# Designing a minibinder for a DUF6673 protein

The target is a DUF6673 domain-containing protein from Oscillospiraceae, possibly just one domain of it. Its site is a mostly helical surface that mixes hydrophobic, polar and charged side chains.

Target sequence: MSLYKFGNFEIEFDPTDVAFVEKYEFAVTKYQERITTVSKEGKASEVMMRICDIFYDVFDSLFGKGTSKKMFGKTNSVDLCAKALKQLANGMNDYSKTLELLPKGTVGSSAKGKK

Starting binder, 63 residues: MTREEAERIYEEFKDRFSHLPNPSPEQFERIFYKFERALENRESVEELEYLLLQMEALFPFAV

Predicted structure:
């Protein structure tokens, strides 16, 4: 189990749980596509809110309904949302790097350049 | 912001994205392509800011 912290928000997650990793991968893929297609109509503040909502959906889908409200409260900041996701991504990425160091042949077999 | 400032920020994002350990060129290149098209078409600074906002939102995931 690992601990995710953001401000006063804390939650345990298991980066070795296949179901969680699959949810994370799906949420990240969806988030990237939604960001690149977000509507530019209206005021800058409305665009910023749409982007914040995309981040809220990531955290709520991973940790449960209401999570983004606990993390961000009434603050709608693209910068804070991005920092929160970067922190989670760093935790997930560090685990993947650790797996590459396992003594088993499946990870230690130089799988580089494989199609 | 001025157009020159927007262009400088864009180049910074391009540099940072090029150092990603697992670059996902399609989603980032889509936004970069739109920004370069916006420059060529002399789109408003507001359009450039919109594209930079999308880049900022995508940047933190680029571990």
């Amino acid at each position: 189990m690992s601990l995710y912290k953001f401000g006063n928000f804390e939650i345990e997650f298991d980066p070795t749980d296949v179901a969680f990793v699959e949810k994370y991968e799906f949420a990240v893929t969806k988030y990237q596509e939604r960001i690149t297609t977000v509507s530019k109509e209206g005021k800058a503040s409305e665009v910023m809110m749409r982007i914040c909502d995309i981040f809220y959906d990531v955290f709520d889908s991973l940790f449960g309904k209401g999570t983004s409200k606990k993390m961000f409260g009434k603050t709608n900041s693209v910068d804070l949302c991005a920092k929160a996701l970067k922190q989670l991504a760093n935790g997930m990425n560090d685990y993947s790097k650790t797996l590459e160091l396992l003594p088993k042949g499946t990870v230690g077999s130089s799988a580089k350049g494989k199609k | 912001m001025t157009r020159e400032e927007a262009e400088r920020i864009y180049e910074e994002f391009k540099d940072r994205f090029s150092h990603l350990p697992n670059p996902s060129p399609e989603q980032f290149e889509r936004i970069f392509y739109k920004f370069e098209r916006a420059l060529e078409n002399r789109e408003s600074v507001e359009e450039l800011e919109y594209l930079l906002l999308q880049m900022e939102a995508l940047f933190p995931f680029a571990v």

All structures and binding outcomes here are computed, not measured. Every swap changes the binder, and contact partners belong to the target. Each mutant is made from, and compared with, the best design so far, called the baseline.

## Y50A, Q54K and L58K

Tyr50, Gln54 and Leu58 lie on the binder's helix 3. The starting design has no reliable docking position, so their contacts are unknown. Is this mutant a better, worse or equivalent binder?

Prediction: Worse. It also fails to dock convincingly, leaving no contacts to explain the drop.

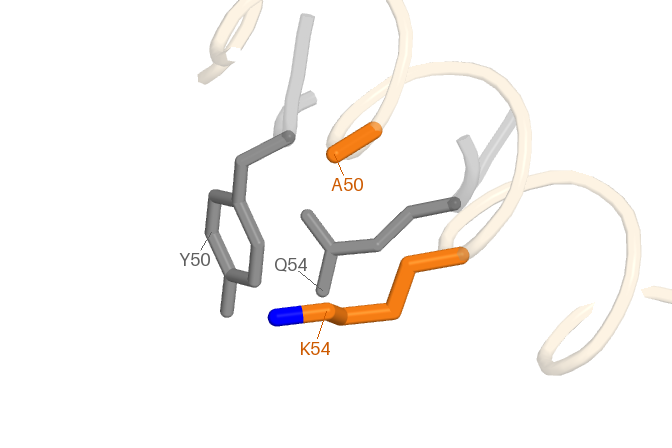
Y50A and Q54K, with the old binder laid onto the new pose (old side chains gray, new orange, target residues blue, though none is close enough to draw here). Throughout, dashed lines are the polar contacts of just the one model drawn; only those that persist from model to model count as bonds in the text.

## R30K, Y50L and P60I

Arg30 is on helix 2, and Tyr50 and Pro60 on helix 3, all without known contacts. If the baseline acquires these swaps, which way does binding move?

Prediction: Sharply upward, and this becomes the baseline. A credible complex appears. Ile60 packs against the target's Phe55, Ala82, Leu85 and Lys86, Leu50 meets Lys40 and Val47, and Lys30 grazes Thr36. Replacing proline may steady the helix while filling a hydrophobic patch, though no swap is tested alone.

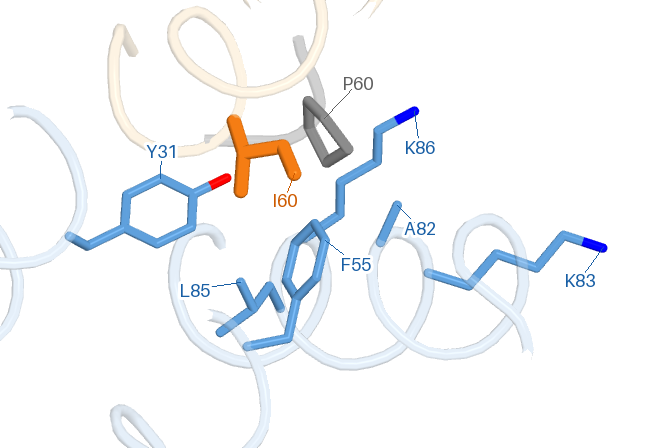
P60I among target Tyr31, Phe55, Ala82, Leu85 and Lys86.

## Q27Y, I31V and R42G

On helix 2, Gln27 lies against the target's Gln32 and Glu33 and hydrogen-bonds to Thr36, which Ile31 also touches. Loop residue Arg42 has no lasting contact. Is this mutant stronger than the baseline?

Prediction: Yes, stronger, and all three swaps carry forward. Tyr27 covers those three target residues and hydrogen-bonds to Glu33. Val31 keeps Thr36, Gly42 stays clear, and the binder's Leu53 gains Ile51. The broader tyrosine ring plausibly contributes.

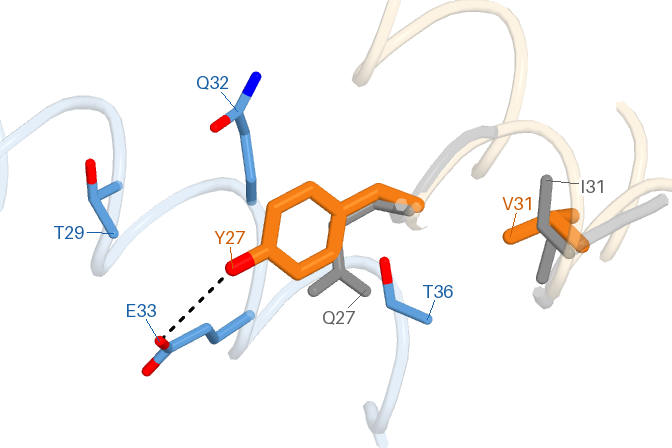
Q27Y and I31V beside target Gln32, Glu33 and Thr36.

## V31R, A57L and I60Y

Val31 touches the target's Thr36. On helix 3, Ala57 nestles against Ile35 and Phe55, its backbone hydrogen-bonded to Tyr31, while Ile60 meets Ala82, Leu85 and Lys86. Are these swaps worth making?

Prediction: Probably not; binding falls steeply. No dependable complex forms. All three side chains grow, which may overcrowd a close fit.

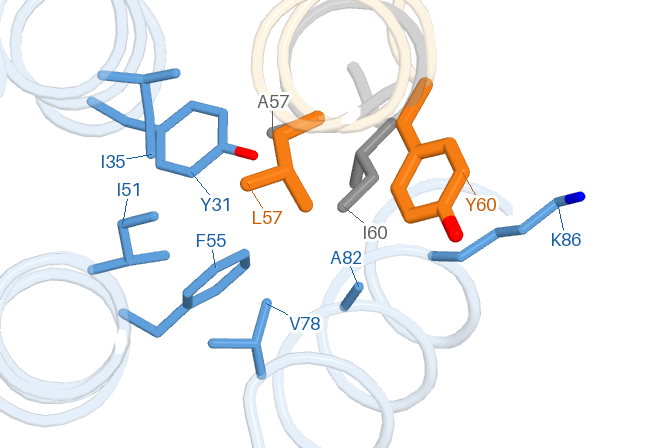
A57L and I60Y near target Tyr31, Ile35, Phe55 and Ala82.

## F28L, L51H and A62P

Phe28 (helix 2), Leu51 (helix 3) and Ala62 (the tail) make no lasting target contact. Better, worse or equivalent?

Prediction: Much worse. The binder shifts, with Pro62's backbone hydrogen-bonding to the target's Gln32 and His51 brushing Lys40. Despite new contacts elsewhere, Tyr27 loses its packing on Gln32 and Glu33, and Val31 leaves Thr36. Dislodging helix 2 may be the cost.

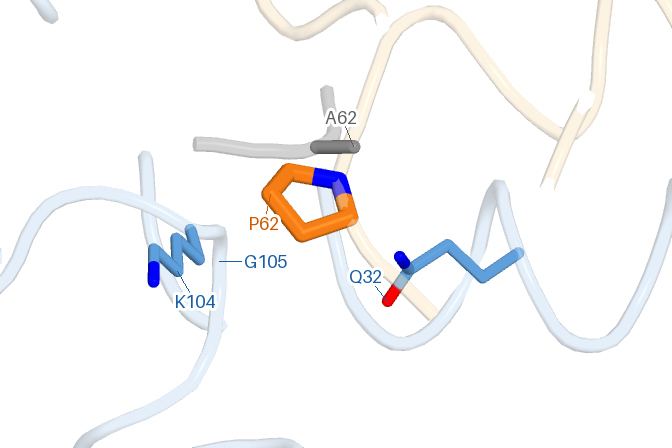
A62P near target Gln32, Lys104 and Gly105.

## E11Q, H19A and L51H

Glu11 and His19 on helix 1, like Leu51, have no regular target partner. Where would these swaps take binding?

Prediction: Downward. Gln11 and Ala19 remain uninvolved, while His51 packs against the target's Lys40. The binder's Gln54 loses Val38 but hydrogen-bonds to Lys40 and Thr36's backbone. Its Lys34, however, now sits near Lys40, and repulsion between those positive charges may offset the gains.

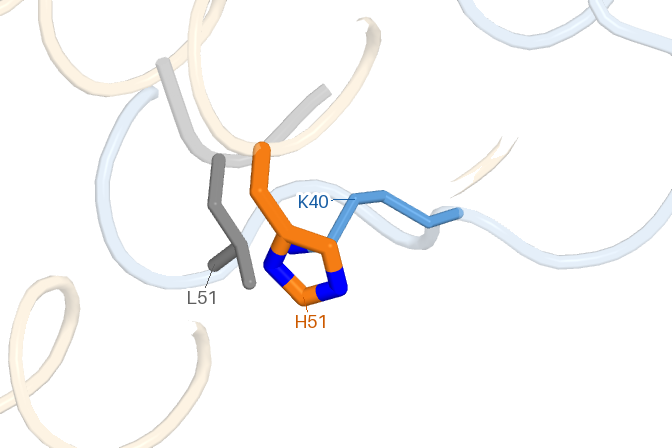
L51H beside target Lys40.

## S24N, L51H and E56K

Loop residue Ser24 and Leu51 lack steady contacts, whereas Glu56 on helix 3 forms a salt bridge with the target's Lys86. Does this mutant beat the baseline?

Prediction: No, it is far weaker. Asn24 stays clear, His51 again meets the target's Lys40, and Lys56 pairs with Asp79 instead. That new bridge may be a poor substitute for the one to Lys86.

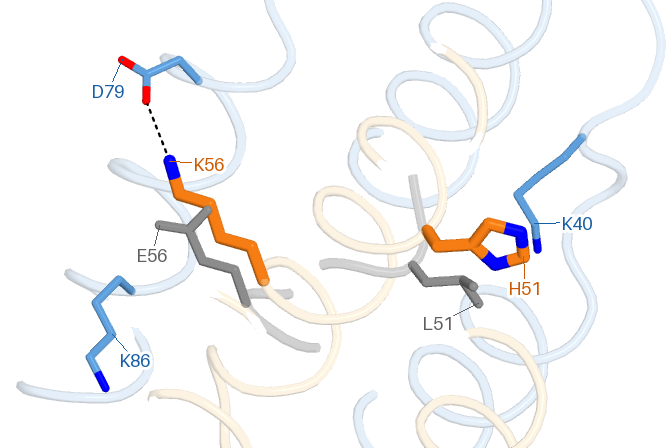
E56K and L51H with target Lys40, Asp79 and Lys86.

## L53I, Q54F and L58K

Along helix 3, Leu53 touches the target's Ile51 and Val78. Gln54 rests on Ile35 and Val38 and hydrogen-bonds to Ile35's backbone, and Leu58 meets Gln32 and Ile35. Worth trying?

Prediction: Probably not; binding drops heavily. The docking becomes unreliable. Phenylalanine cannot make glutamine's hydrogen bond, and lysine brings charge beside hydrophobic Ile35, so either could be responsible.

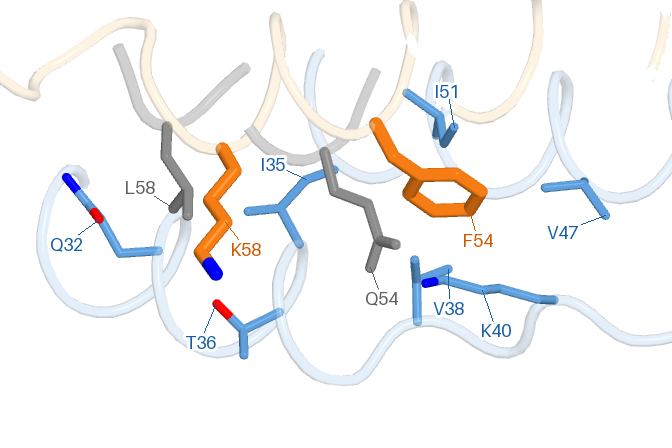
Q54F and L58K near target Gln32, Ile35 and Val38.

## N22K, E56Y and I60T

Loop residue Asn22 grazes the target's Lys115, Glu56 pairs with Lys86, and Ile60 packs against Ala82, Leu85 and Lys86. How does this mutant rate: better, worse or equivalent?

Prediction: Much worse. It finds no convincing position. Losing the acid while making position 60 smaller and more polar probably undermines both contacts around the target's Lys86.

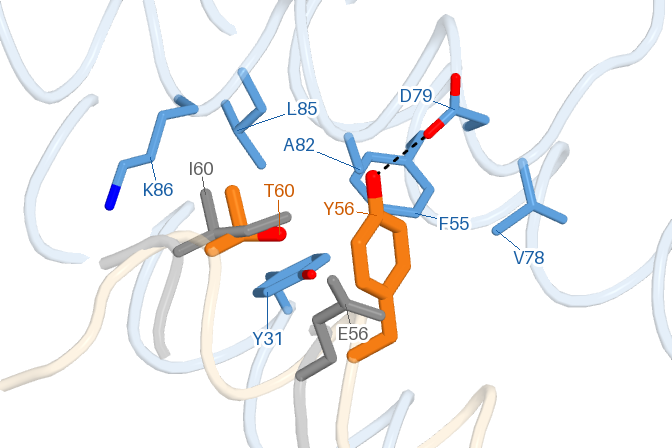
I60T and E56Y near target Ala82, Leu85 and Lys86.

## Y10F, K34D and L51H

Tyr10 (helix 1) and Leu51 have no lasting contacts, while Lys34 (helix 2) hydrogen-bonds to the backbone of the target's Thr36. Which way would binding go?

Prediction: Upward, making this the baseline. Phe10 and Asp34 have no steady partners. His51 packs on the target's Lys40, Gln54 gains hydrogen bonds to Lys40 and Thr36's backbone, and Leu50 trades Lys40 for Ala44. Earlier His51 mutants all keep Lys34 and fare worse, so removing that positive charge may let these contacts pay off. Their other swaps differ too, so this remains an inference.

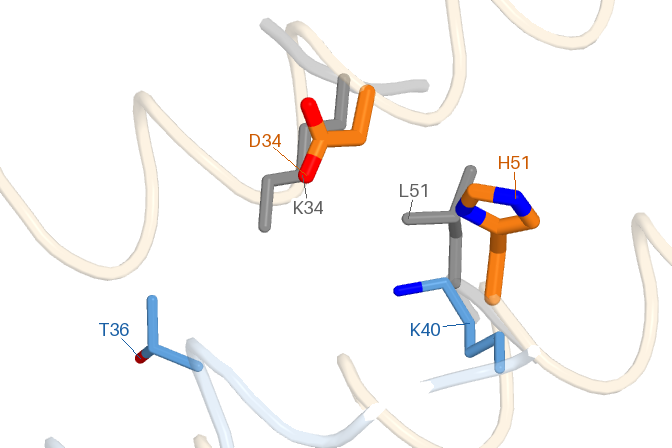
K34D and L51H with target Thr36 and Lys40.

## N22K, F28L and E56K

Asn22 and Phe28 have no steady target contact here, and Glu56 bridges to the target's Lys86. Is this mutant the stronger binder?

Prediction: No, much weaker. Lys22 and Leu28 stay clear, and Lys56 turns to the target's Asp79. The binder's Phe61 loses Tyr24, and Val63 loses Asn93. Charge reversal is again a suspect, though Leu28 could also loosen the binder's fold.

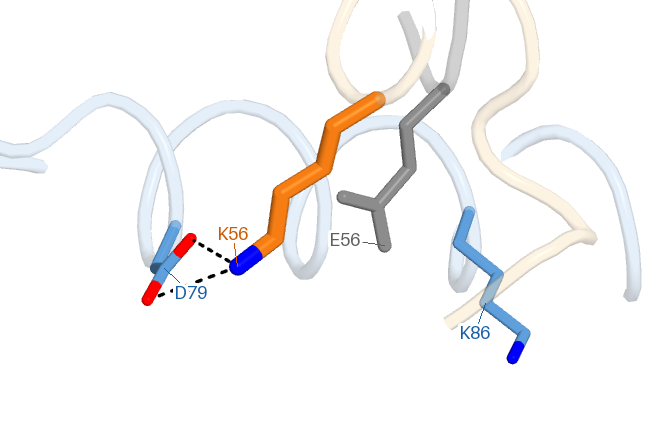
E56K with target Asp79 and Lys86.

## K14R, P25N and E56K

Lys14 (helix 1) and Pro25 (helix 2) lack regular partners, unlike Glu56 with the target's Lys86. Are these swaps worthwhile?

Prediction: Probably not; binding falls. Arg14 and Asn25 add no contacts, and Lys56 only brushes the target's Asp79. Ile60's backbone gains a hydrogen bond to Lys86, but Gln54 loses Val38 and Ala57 loses Phe55. With different companions each time, E56K's repeated losses suggest this position needs its acid.

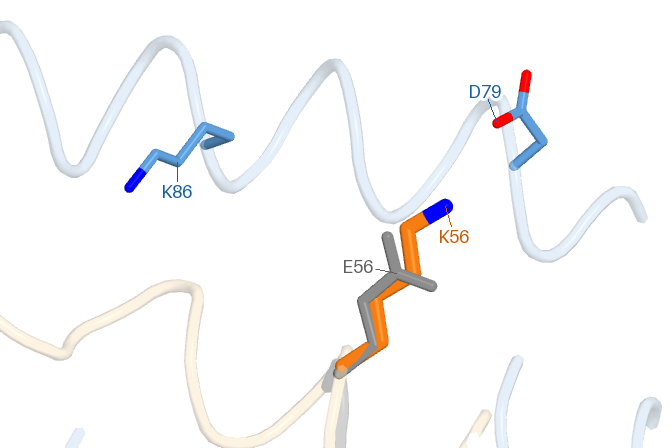
E56K between target Asp79 and Lys86.

## I9V, L39V and E47D

Ile9, Leu39 and Glu47, one on each binder helix, have no lasting hold on the target. Is the mutant better, worse or equivalent?

Prediction: Far worse. The replacements stay off the interface too, yet the binder shifts, gaining other contacts while Tyr27 loses the target's Gln32, Glu33 and Thr36. Shorter side chains may disturb how the helices pack together.

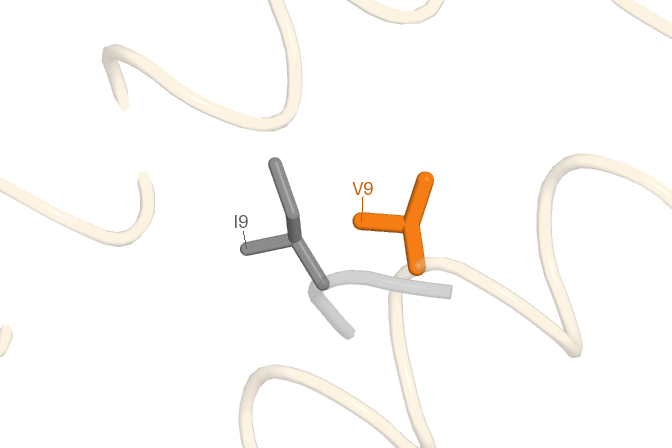
I9V, with the old binder laid onto the new pose and no target residue near enough to draw.

## Y27N, K30N and V63N

Tyr27 covers the target's Gln32, Glu33 and Thr36, Lys30 rests on Thr36, and terminal Val63 touches Asn93. With asparagine at all three, where does binding move?

Prediction: Downward. Asn27 hydrogen-bonds to the target's Thr36 and touches only that residue, while Asn30 and Asn63 barely reach the old partners. One hydrogen bond apparently cannot replace the lost packing.

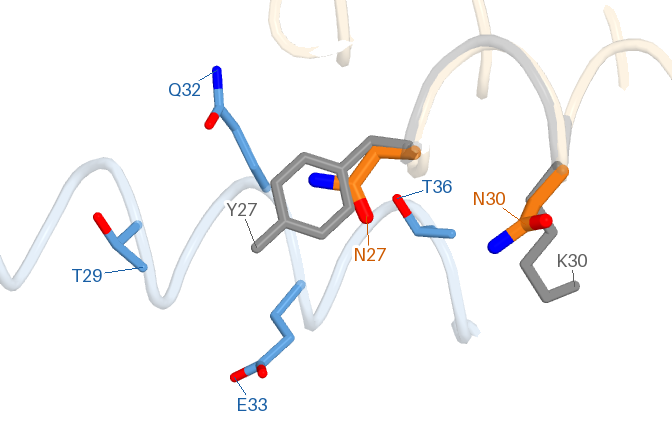
Y27N and K30N near target Gln32, Glu33 and Thr36.

## P21N, E56V and A57D

Loop residue Pro21 grazes the target's Lys114, Glu56 pairs with Lys86, and Ala57 fits against Tyr31, Ile35 and Phe55. Is this mutant stronger than the baseline?

Prediction: No, far weaker. No trustworthy complex emerges. Valine cannot form the salt bridge, and aspartate probably pushes a charge into a tight hydrophobic spot.

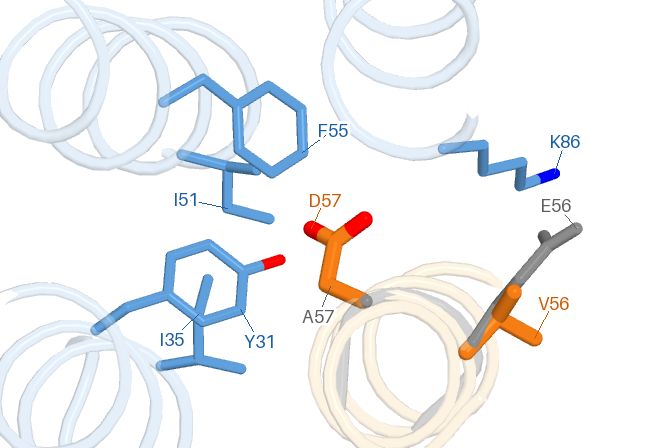
A57D and E56V, laid onto the baseline's pose, near target Tyr31, Ile35, Phe55 and Lys86.

## Y27K, L58I and F61G

Tyr27 spans the target's Gln32, Glu33 and Thr36, and Leu58 meets Gln32 and Ile35. Phe61, on helix 3, packs among Tyr24, Val28, Tyr31, Leu85 and Ala89. Worth making?

Prediction: Probably not; binding falls sharply. The mutant has no settled position. Glycine likely leaves Phe61's hydrophobic pocket empty, though the other swaps may add to the loss.

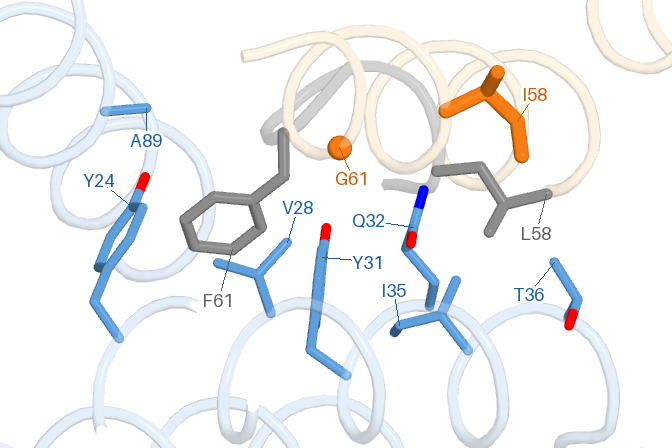
F61G and L58I near target Tyr24, Val28, Tyr31, Ile35 and Ala89.

## H51K, Q54N and I60V

His51 rests on the target's Lys40. Gln54 hydrogen-bonds to Lys40 and the backbones of Ile35 and Thr36, and Ile60 meets Phe55, Ala82, Leu85 and Lys86. Better, worse or equivalent?

Prediction: Much worse. The docking is again uncertain. Lys51 may repel the target's Lys40, while the shorter Asn54 and Val60 may not reach their partners.

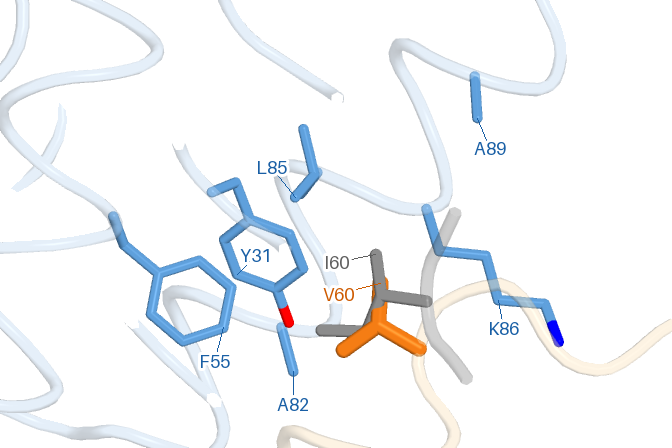
I60V among target Phe55, Ala82, Leu85 and Lys86.

## L50I, L58Y and I60T

Leu50 touches the target's Ala44 and Val47, Leu58 meets Gln32 and Ile35, and Ile60 sits against Phe55, Ala82, Leu85 and Lys86. Which way would these swaps move binding?

Prediction: Steeply downward. No reliable complex remains. Threonine probably suits the hydrophobic patch poorly, and reshaping both leucines may spoil the fit further.

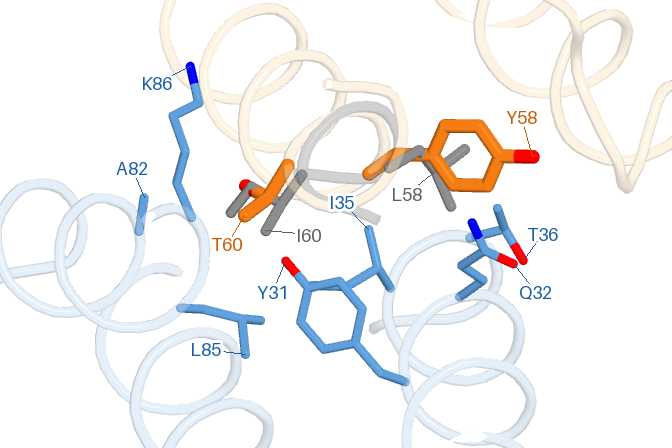
I60T and L58Y near target Gln32, Ile35, Ala82 and Leu85.

## What this target wants

The best design carries Y10F, Q27Y, R30K, I31V, K34D, R42G, Y50L, L51H and P60I. It docks confidently and is predicted to bind far better than the start.

Final binder: MTREEAERIFEEFKDRFSHLPNPSPEYFEKVFYDFERALENGESVEELELHLLQMEALFIFAV

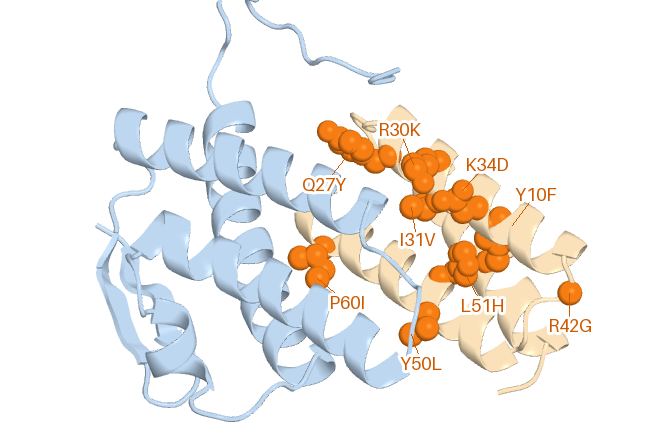
The final complex, target pale blue and binder pale orange, with side chains that differ from the start as orange spheres.

Because swaps come in threes, individual preferences remain inferences. The predictions favor an interface carried by the binder's helix 3. Its hydrophobic face uses leucines at 50, 53 and 58, a small alanine at 57, isoleucine at 60 against the target's Phe55 and Leu85, and aromatic Phe61 among Tyr24, Val28 and Tyr31.

Around that face, they favor an acid at 56 for the target's Lys86, glutamine at 54 to reach Lys40 and the nearby backbone, and histidine at 51 together with Asp34. On helix 2, broad Tyr27, supported by Lys30 and Val31, covers the target's Gln32, Glu33 and Thr36.

The predictions argue against reversing the charge at 56, placing positive charge near the target's Lys40, adding bulk or charge at 57, replacing Ile60 or Leu58, and shrinking Tyr27 or Phe61. Even away from the interface, avoid trimming hydrophobic side chains that may hold the binder in shape.